# Reshaping a nanobody against a Rap1a immunity protein domain

The surface this nanobody covers is a patch of helices and connecting loops, with both hydrophobic and charged side chains, on a Rap1a immunity protein domain-containing protein from the Klebsiella/Raoultella group.

Target sequence: MLKVMISILLISLPLVSRAEFYNGEELYDYGKSFKNVSKNDIKASTKSDILYSGLFLGYVAANIESFGSAGAQVYCEPNGRLQTYGDVVFMYLSQHPERRVNSAKSLVIEAMQSNYRCTEPPQWLKDEVARGKN

Starting nanobody: QVQLVESGGGLVQPGGSLRLSCAASGFTIYEAELYWVRQAPGKGPEWLSHMESLTGGTKYTDSVKGRFTISRDNAKNTLYLQMNSLKPDDTAVYYCVAQDIFRGFLNYWGQGTQVTVSS

The predicted pose of the binder on its target:
Amino acid sequence: MLKVMISILLISLPLVSRAEFYNGEELYDYGKSFKNVSKNDIKASTKSDILYSGLFLGYVAANIESFGSAGAQVYCEPNGRLQTYGDVVFMYLSQHPERRVNSAKSLVIEAMQSNYRCTEPPQWLKDEVARGKN
Amino acid sequence: QVQLVESGGGLVQPGGSLRLSCAASGFTIYEAELYWVRQAPGKGPEWLSHMESLTGGTKYTDSVKGRFTISRDNAKNTLYLQMNSLKPDDTAVYYCVAQDIFRGFLNYWGQGTQVTVSS
């Protein structure tokens, strides 16, 4: 009884990571609302399109800003505006329907990497290579 | 926990070919920036090739472009370097290097595999 309950409790420990809230198809659907609002005056846009456009741009902003603080250099962004990054992400999702099964988090970064490729090795690698000379 | 293990090095004649493997554990290579770096005797390390994380795009330094091919097998969690038309100047210890993009402050190096190109 007690040993079985302890084993059940240990097996039932929550997995560390939560599932992603969106995959690429869901993000693409919100991105369609973003494009609709971008085409039209905001006053002419439906309430649904305005809401989902905000969710789309908010998701893009949060992932780009959070990712940038991680210290990885997987793309070399210009100093652009959020709407520009929204356009980059939506265009990538539009052009790659086969990729939409992946998490939206990964696809935001994938789109940025595809559009803003770096031409040089990252500074951290250059630094580690230089230290190795000693 | 995190480990990169290179293999496939050895002695080869000039003009020959080798395929290096880098088996990764503790992270997924699909979500990592992946590099090959070499260090020749008496020289500092030299960056050779890069595979971008998510897109899988590839880059090469000029000295190996056209001769070396970086690739990955996400199912086996393994990075490869196919080295063709080997020259004596390619003699070095070869390292795979990884940075998990979602834990980008952590950089991992393998222990290296020796490649020797001589007659």

Residues are numbered sequentially along each chain, without an antibody numbering scheme. Every structure here, and every gain, loss or tie, is a computational estimate rather than a measurement. Each candidate is built on the running best and compared with it.

## S53N

By the model's reckoning, S53N makes a weaker binder than the starting design. The binder's Ser53, in CDR2, hydrogen-bonds to target Gln113. Asparagine could also bond, but its bulkier amide may not fit. This candidate has no reliable pose, so that remains a guess.

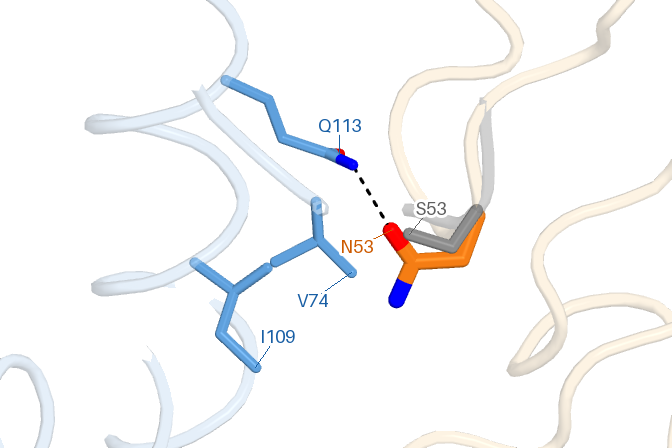
S53N near target Val74, Ile109 and Gln113, with the old side chain gray, the new one orange and target residues blue. Dashes in these pictures mark polar contacts in a single prediction; some don't hold up in repeat predictions, and the text doesn't count them.

## Q99F+N107Y

Q99F+N107Y is predicted to leave the nanobody less able to bind. Originally both CDR3 residues lie against target Trp124, with Gln99 hydrogen-bonding to it and Asn107 to target Glu128. With the rings in place the binder shifts: Phe99 meets target Pro121, and Tyr107 meets target Cys118 and Glu120 through Pro122. The added bulk may displace CDR3, though neither replacement can be blamed alone.

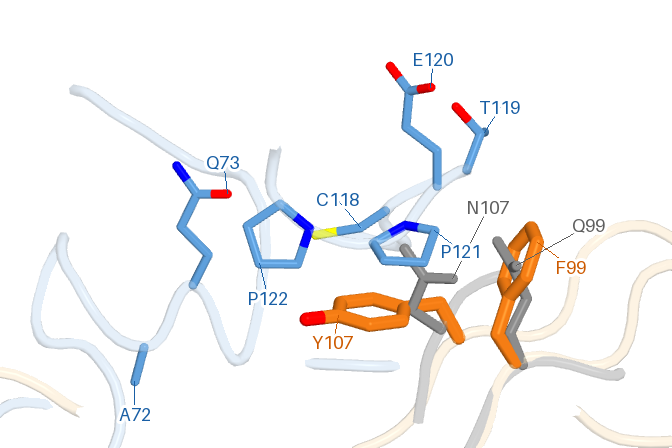
Q99F+N107Y near target Cys118 through Pro122, with the old binder laid onto the new pose.

## N107V

Predicted affinity stays about the same with N107V, which is not kept. Valine preserves the packing on target Trp124, but hydrogen bonds to target Glu128 disappear from both this position and the binder's framework Trp109. Those bonds appear to be worth little, perhaps because water serves the glutamate equally well.

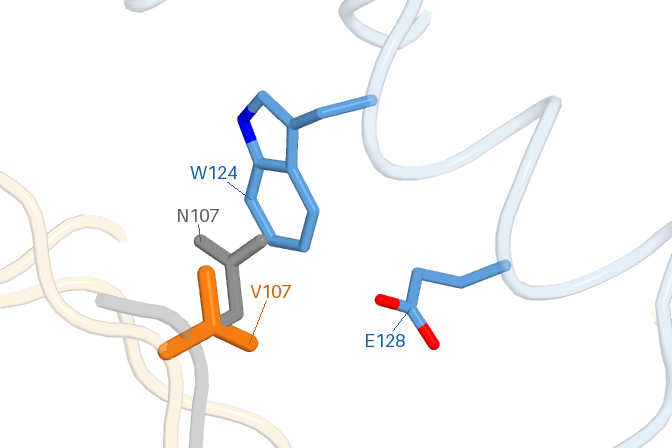
N107V beside target Trp124 and Glu128.

## Y30L

Y30L registers as essentially no change in modelled binding, and tyrosine stays. The binder's Tyr30, in CDR1, hydrogen-bonds to target Arg99, whereas leucine makes no lasting contact. At this stage the bond seems dispensable.

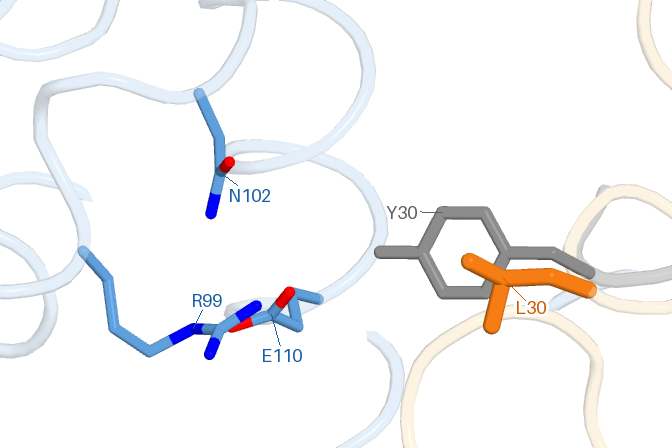
Y30L near target Arg99, Asn102 and Glu110.

## E33T+S53Y

E33T+S53Y likely disfavors complex formation, by the prediction. The binder's Glu33, in CDR1, rests on target Val74 and, like Ser53, hydrogen-bonds to target Gln113. Shortening one partner while greatly enlarging the other could disrupt this arrangement, but the pose is too uncertain to say. The starting design remains the running best.

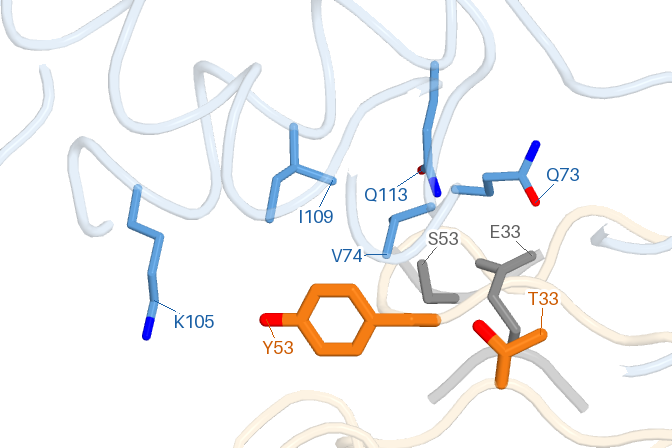
E33T+S53Y near target Val74, Ile109 and Gln113.

## T55M+N107M

The model reckons T55M+N107M a stronger binder, and it becomes the running best. In CDR2, Met55 gives up threonine's side-chain hydrogen bond to target Gln113, but keeps the backbone bond and the packing on target Glu110 and Gln113. Met107 trades its Trp124 contact and Glu128 hydrogen bond for packing on target Leu125 and Glu128.

The binder's framework also gains contacts, Val37 with target Val129 and Trp109 with target Gly132, while its Tyr35 leaves target Pro122 and Trp124. Flexible, nonpolar methionines may let the surfaces settle together better, though their separate contributions are unknown.

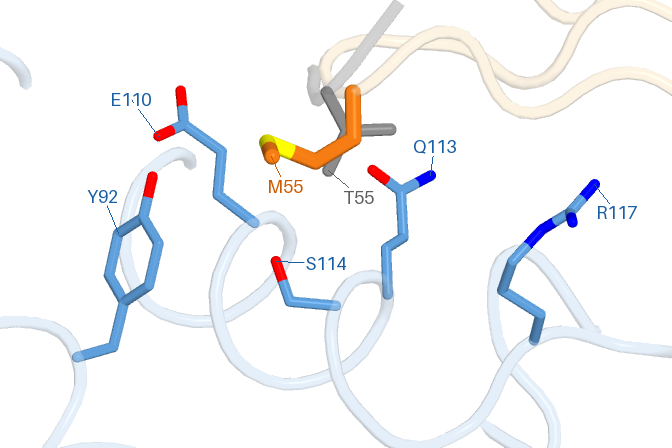
T55M near target Glu110, Gln113 and Ser114.

## Q99F with both methionines

Q99F is expected to leave this binder far less able to bind the target. The binder's Gln99 packs against target Trp124, a plausible partner for phenylalanine, yet no dependable pose emerges. The ring may lack room in these surroundings, and glutamine stays.

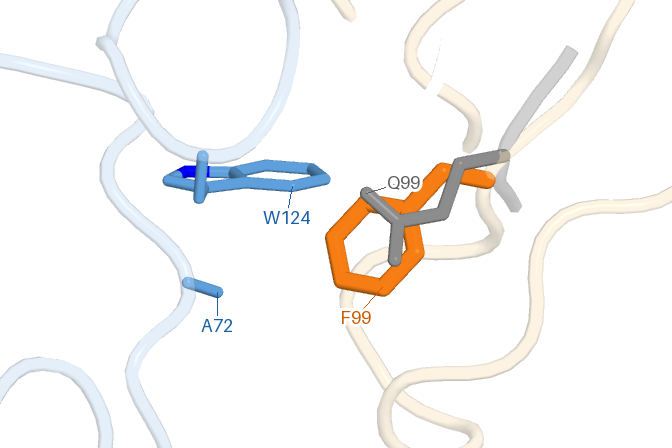
Q99F near target Ala72 and Trp124.

## G57Y

Predicted affinity goes up with G57Y, which is carried forward. The binder's Gly57, in CDR2, only grazes target Arg117, whereas tyrosine lies across target Gln113, Ser114 and Arg117. A flat ring suits the faces of amide and guanidinium groups, and probably covers surface that glycine leaves unused.

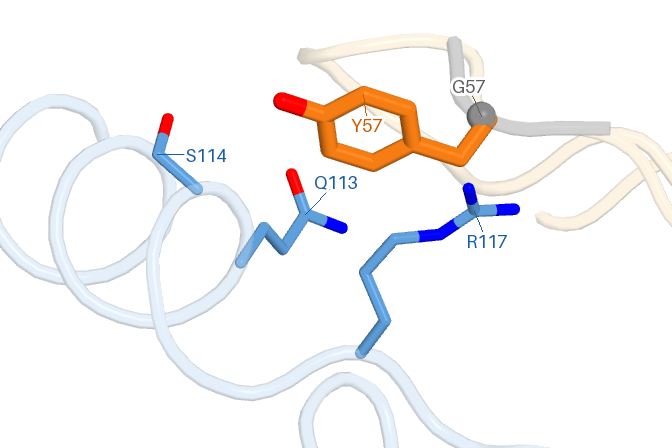
G57Y beside target Gln113, Ser114 and Arg117.

## E52Q

E52Q comes out as a predicted regression from the running best. The binder's Glu52, in CDR2, now only brushes target Val74, Gln113 and Cys118. Glutamine adds a hydrogen bond to the Val74 backbone, but the binder's Thr58 loses its backbone bond to target Arg117. Glu52 forms a salt bridge with that arginine in the starting design, so its charge may still matter.

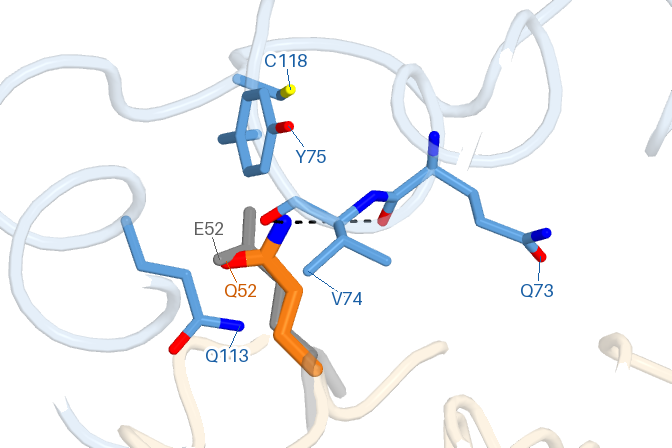
E52Q near target Val74, Gln113 and Cys118.

## E33D

E33D likely works against complex formation, according to the model. The binder's Glu33 just reaches target Val74 and Gln113, and the shorter aspartate holds no steady contact. The binder's Phe105, in CDR3, also loses its packing on target Phe67 and Val74. Since the charge is unchanged, reach seems to matter, and glutamate stays.

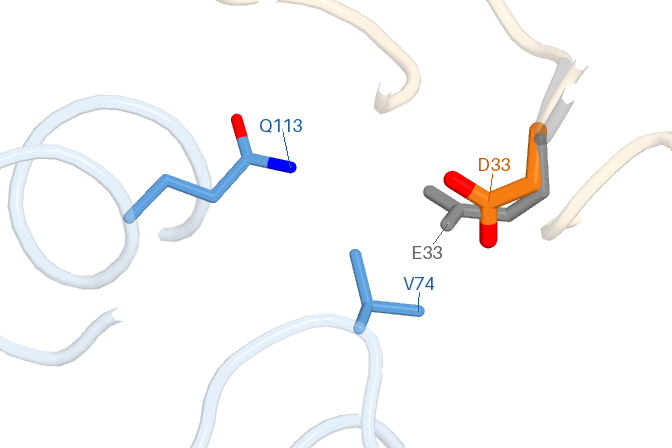
E33D near target Val74 and Gln113.

## L54A

By the model's reckoning, L54A is a much weaker binder than the running best. The binder's Leu54, in CDR2, sits against Ser106, Ile109 and Glu110 on a target helix. Alanine keeps only Glu110, the pose shifts, and the binder's Tyr30 loses its hydrogen bonds. Leucine looks like a hydrophobic anchor that a methyl group cannot replace.

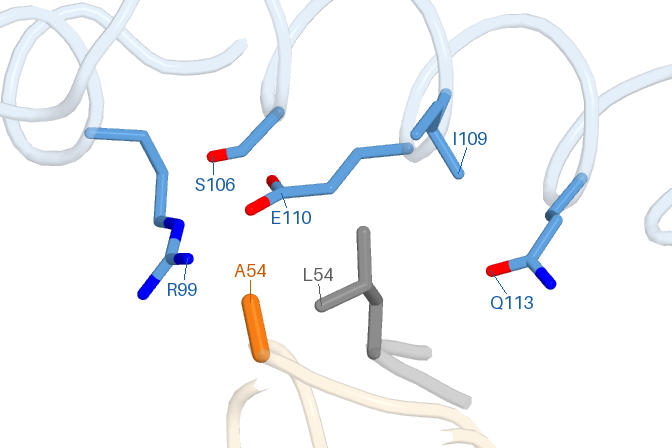
L54A near target Ser106, Ile109 and Glu110.

## I101L

I101L is predicted to leave the nanobody much less able to bind. The binder's Ile101, in CDR3, lightly touches target Phe67, Val74 and Ile109. Leucine packs on Val74 and gains a backbone hydrogen bond to target Lys105, but the neighboring binder residue Phe102 comes off Phe67. The altered branching may reshape the loop, although the contacts hardly explain so large a loss.

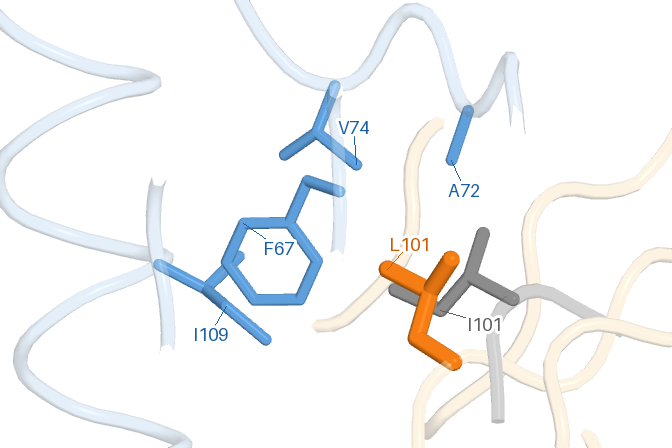
I101L near target Phe67, Val74 and Ile109.

## Y30F+S53T

Predicted affinity falls sharply with Y30F+S53T. In the running best, Tyr30 hydrogen-bonds to target Arg99 and Glu110; phenylalanine, lacking the hydroxyl, keeps no stable contact. Thr53 retains serine's backbone bond to target Gln113, but the binder's Met55 loses its own.

The earlier tolerance of Y30L might point to crowding by threonine. However, Tyr30 has since gained Glu110 as a partner, so either replacement could be responsible.

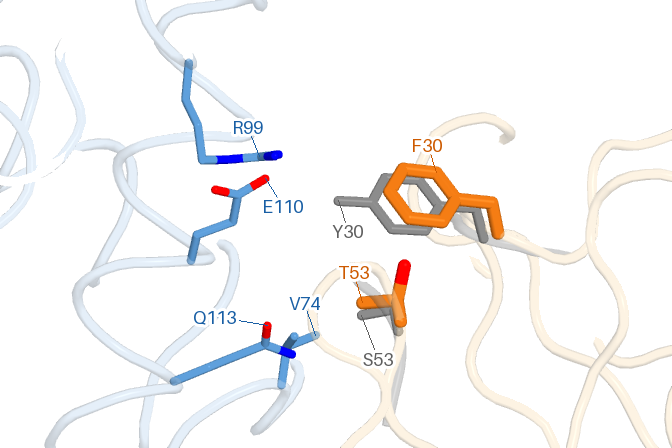
Y30F+S53T near target Arg99, Glu110 and Gln113.

## Y35V

Y35V comes out as a predicted improvement and becomes the running best. At this CDR1 position, valine keeps tyrosine's contact with target Leu125. The binder's Glu33 now packs on target Val74 and Trp124, and its framework Trp47 on target Val129, although its Phe105 loses target Phe67 and Ala72. Removing the ring plausibly relieves crowding and lets the neighbors approach.

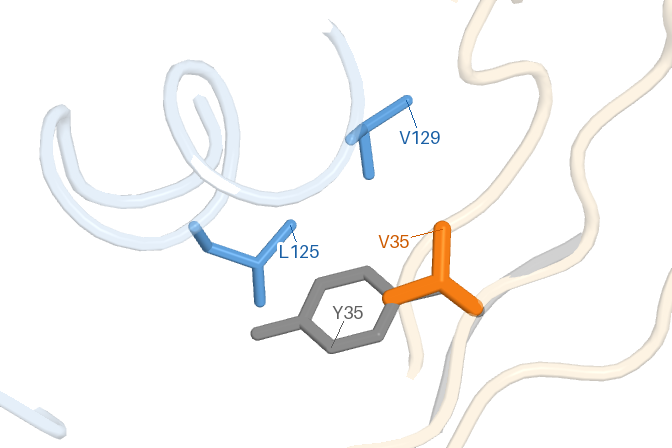
Y35V near target Leu125 and Val129.

## H50R

H50R likely disfavors complex formation strongly, by the model's estimate. The binder's His50, in CDR2, packs on target Pro121 and Leu125. Arginine meets target Pro122 instead, and the binder's Lys59 loses its packing on target Glu120 and Pro121. A long, charged side chain seems ill suited to this nonpolar spot, so histidine stays.

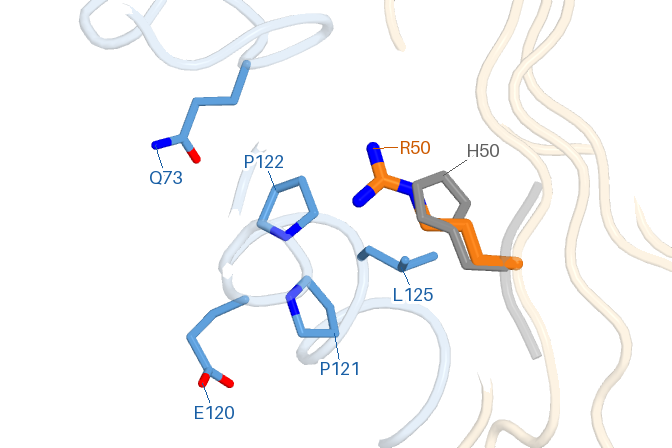
H50R near target Pro121, Pro122 and Leu125.

## Q99F with Val35 and Tyr57

The model reckons this Q99F candidate a stronger binder than the running best, and it is kept. Where Gln99 packs only on target Trp124, Phe99 spans target Trp124, Leu125 and Glu128. The binder's Phe105 also regains target Phe67 and Ala72.

Both earlier candidates with Phe99 carry Tyr35, which also contacts this part of the target. Y35V may therefore have made room for the ring, although G57Y has also arrived since then.

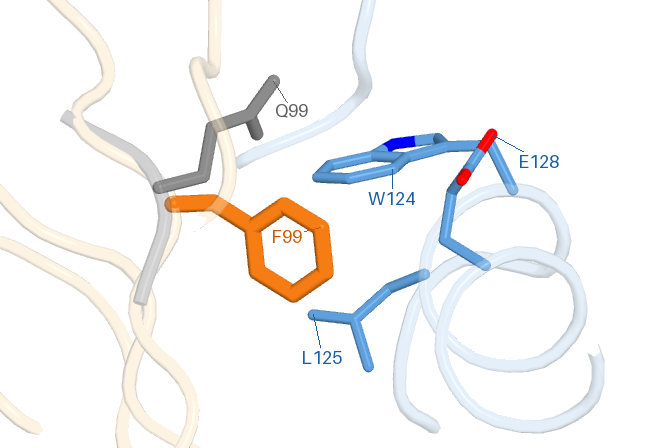
Q99F beside target Trp124, Leu125 and Glu128.

## What this target asks of a binder

The best design overall combines Y35V+T55M+G57Y+Q99F+N107M. It is predicted to bind far better than the start, with a confidently modelled interface.

Final nanobody: QVQLVESGGGLVQPGGSLRLSCAASGFTIYEAELVWVRQAPGKGPEWLSHMESLMGYTKYTDSVKGRFTISRDNAKNTLYLQMNSLKPDDTAVYYCVAFDIFRGFLMYWGQGTQVTVSS

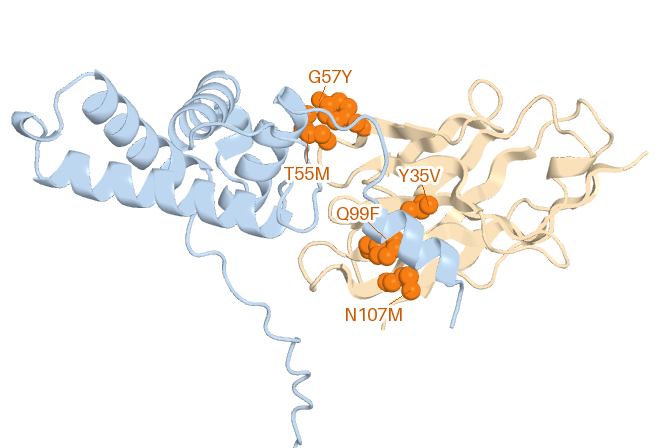
The final complex, with the target pale blue, the binder pale orange and side chains that differ from the start as orange spheres.

Along the target surface from Ser106 to Arg117, the predictions favor broad packing by CDR2: a substantial hydrophobe such as Leu54, and an aromatic ring at binder position 57. The binder's Ser53 and Met55 supply backbone hydrogen bonds to target Gln113. Met55 is supported only together with Met107, which has no clear contact in the final complex.

Around target Pro121, Trp124 and Leu125, the predictions favor well-fitted, uncharged side chains: compact His50, small Val35 and, in that setting, aromatic Phe99. The binder's Phe102 and Phe105 cover target Phe67, and its framework reaches from target Lys126 to Lys133, though these contacts are not tested directly.

The predictions argue against trimming the binder's Leu54, shortening Glu33, neutralizing Glu52, changing the branching of Ile101 or putting arginine at position 50. Every candidate that enlarges its Ser53 is also predicted to bind worse, as is every one that pairs Phe99 with Tyr35. Overall, fit among neighboring side chains appears to count for more than an added hydrogen bond.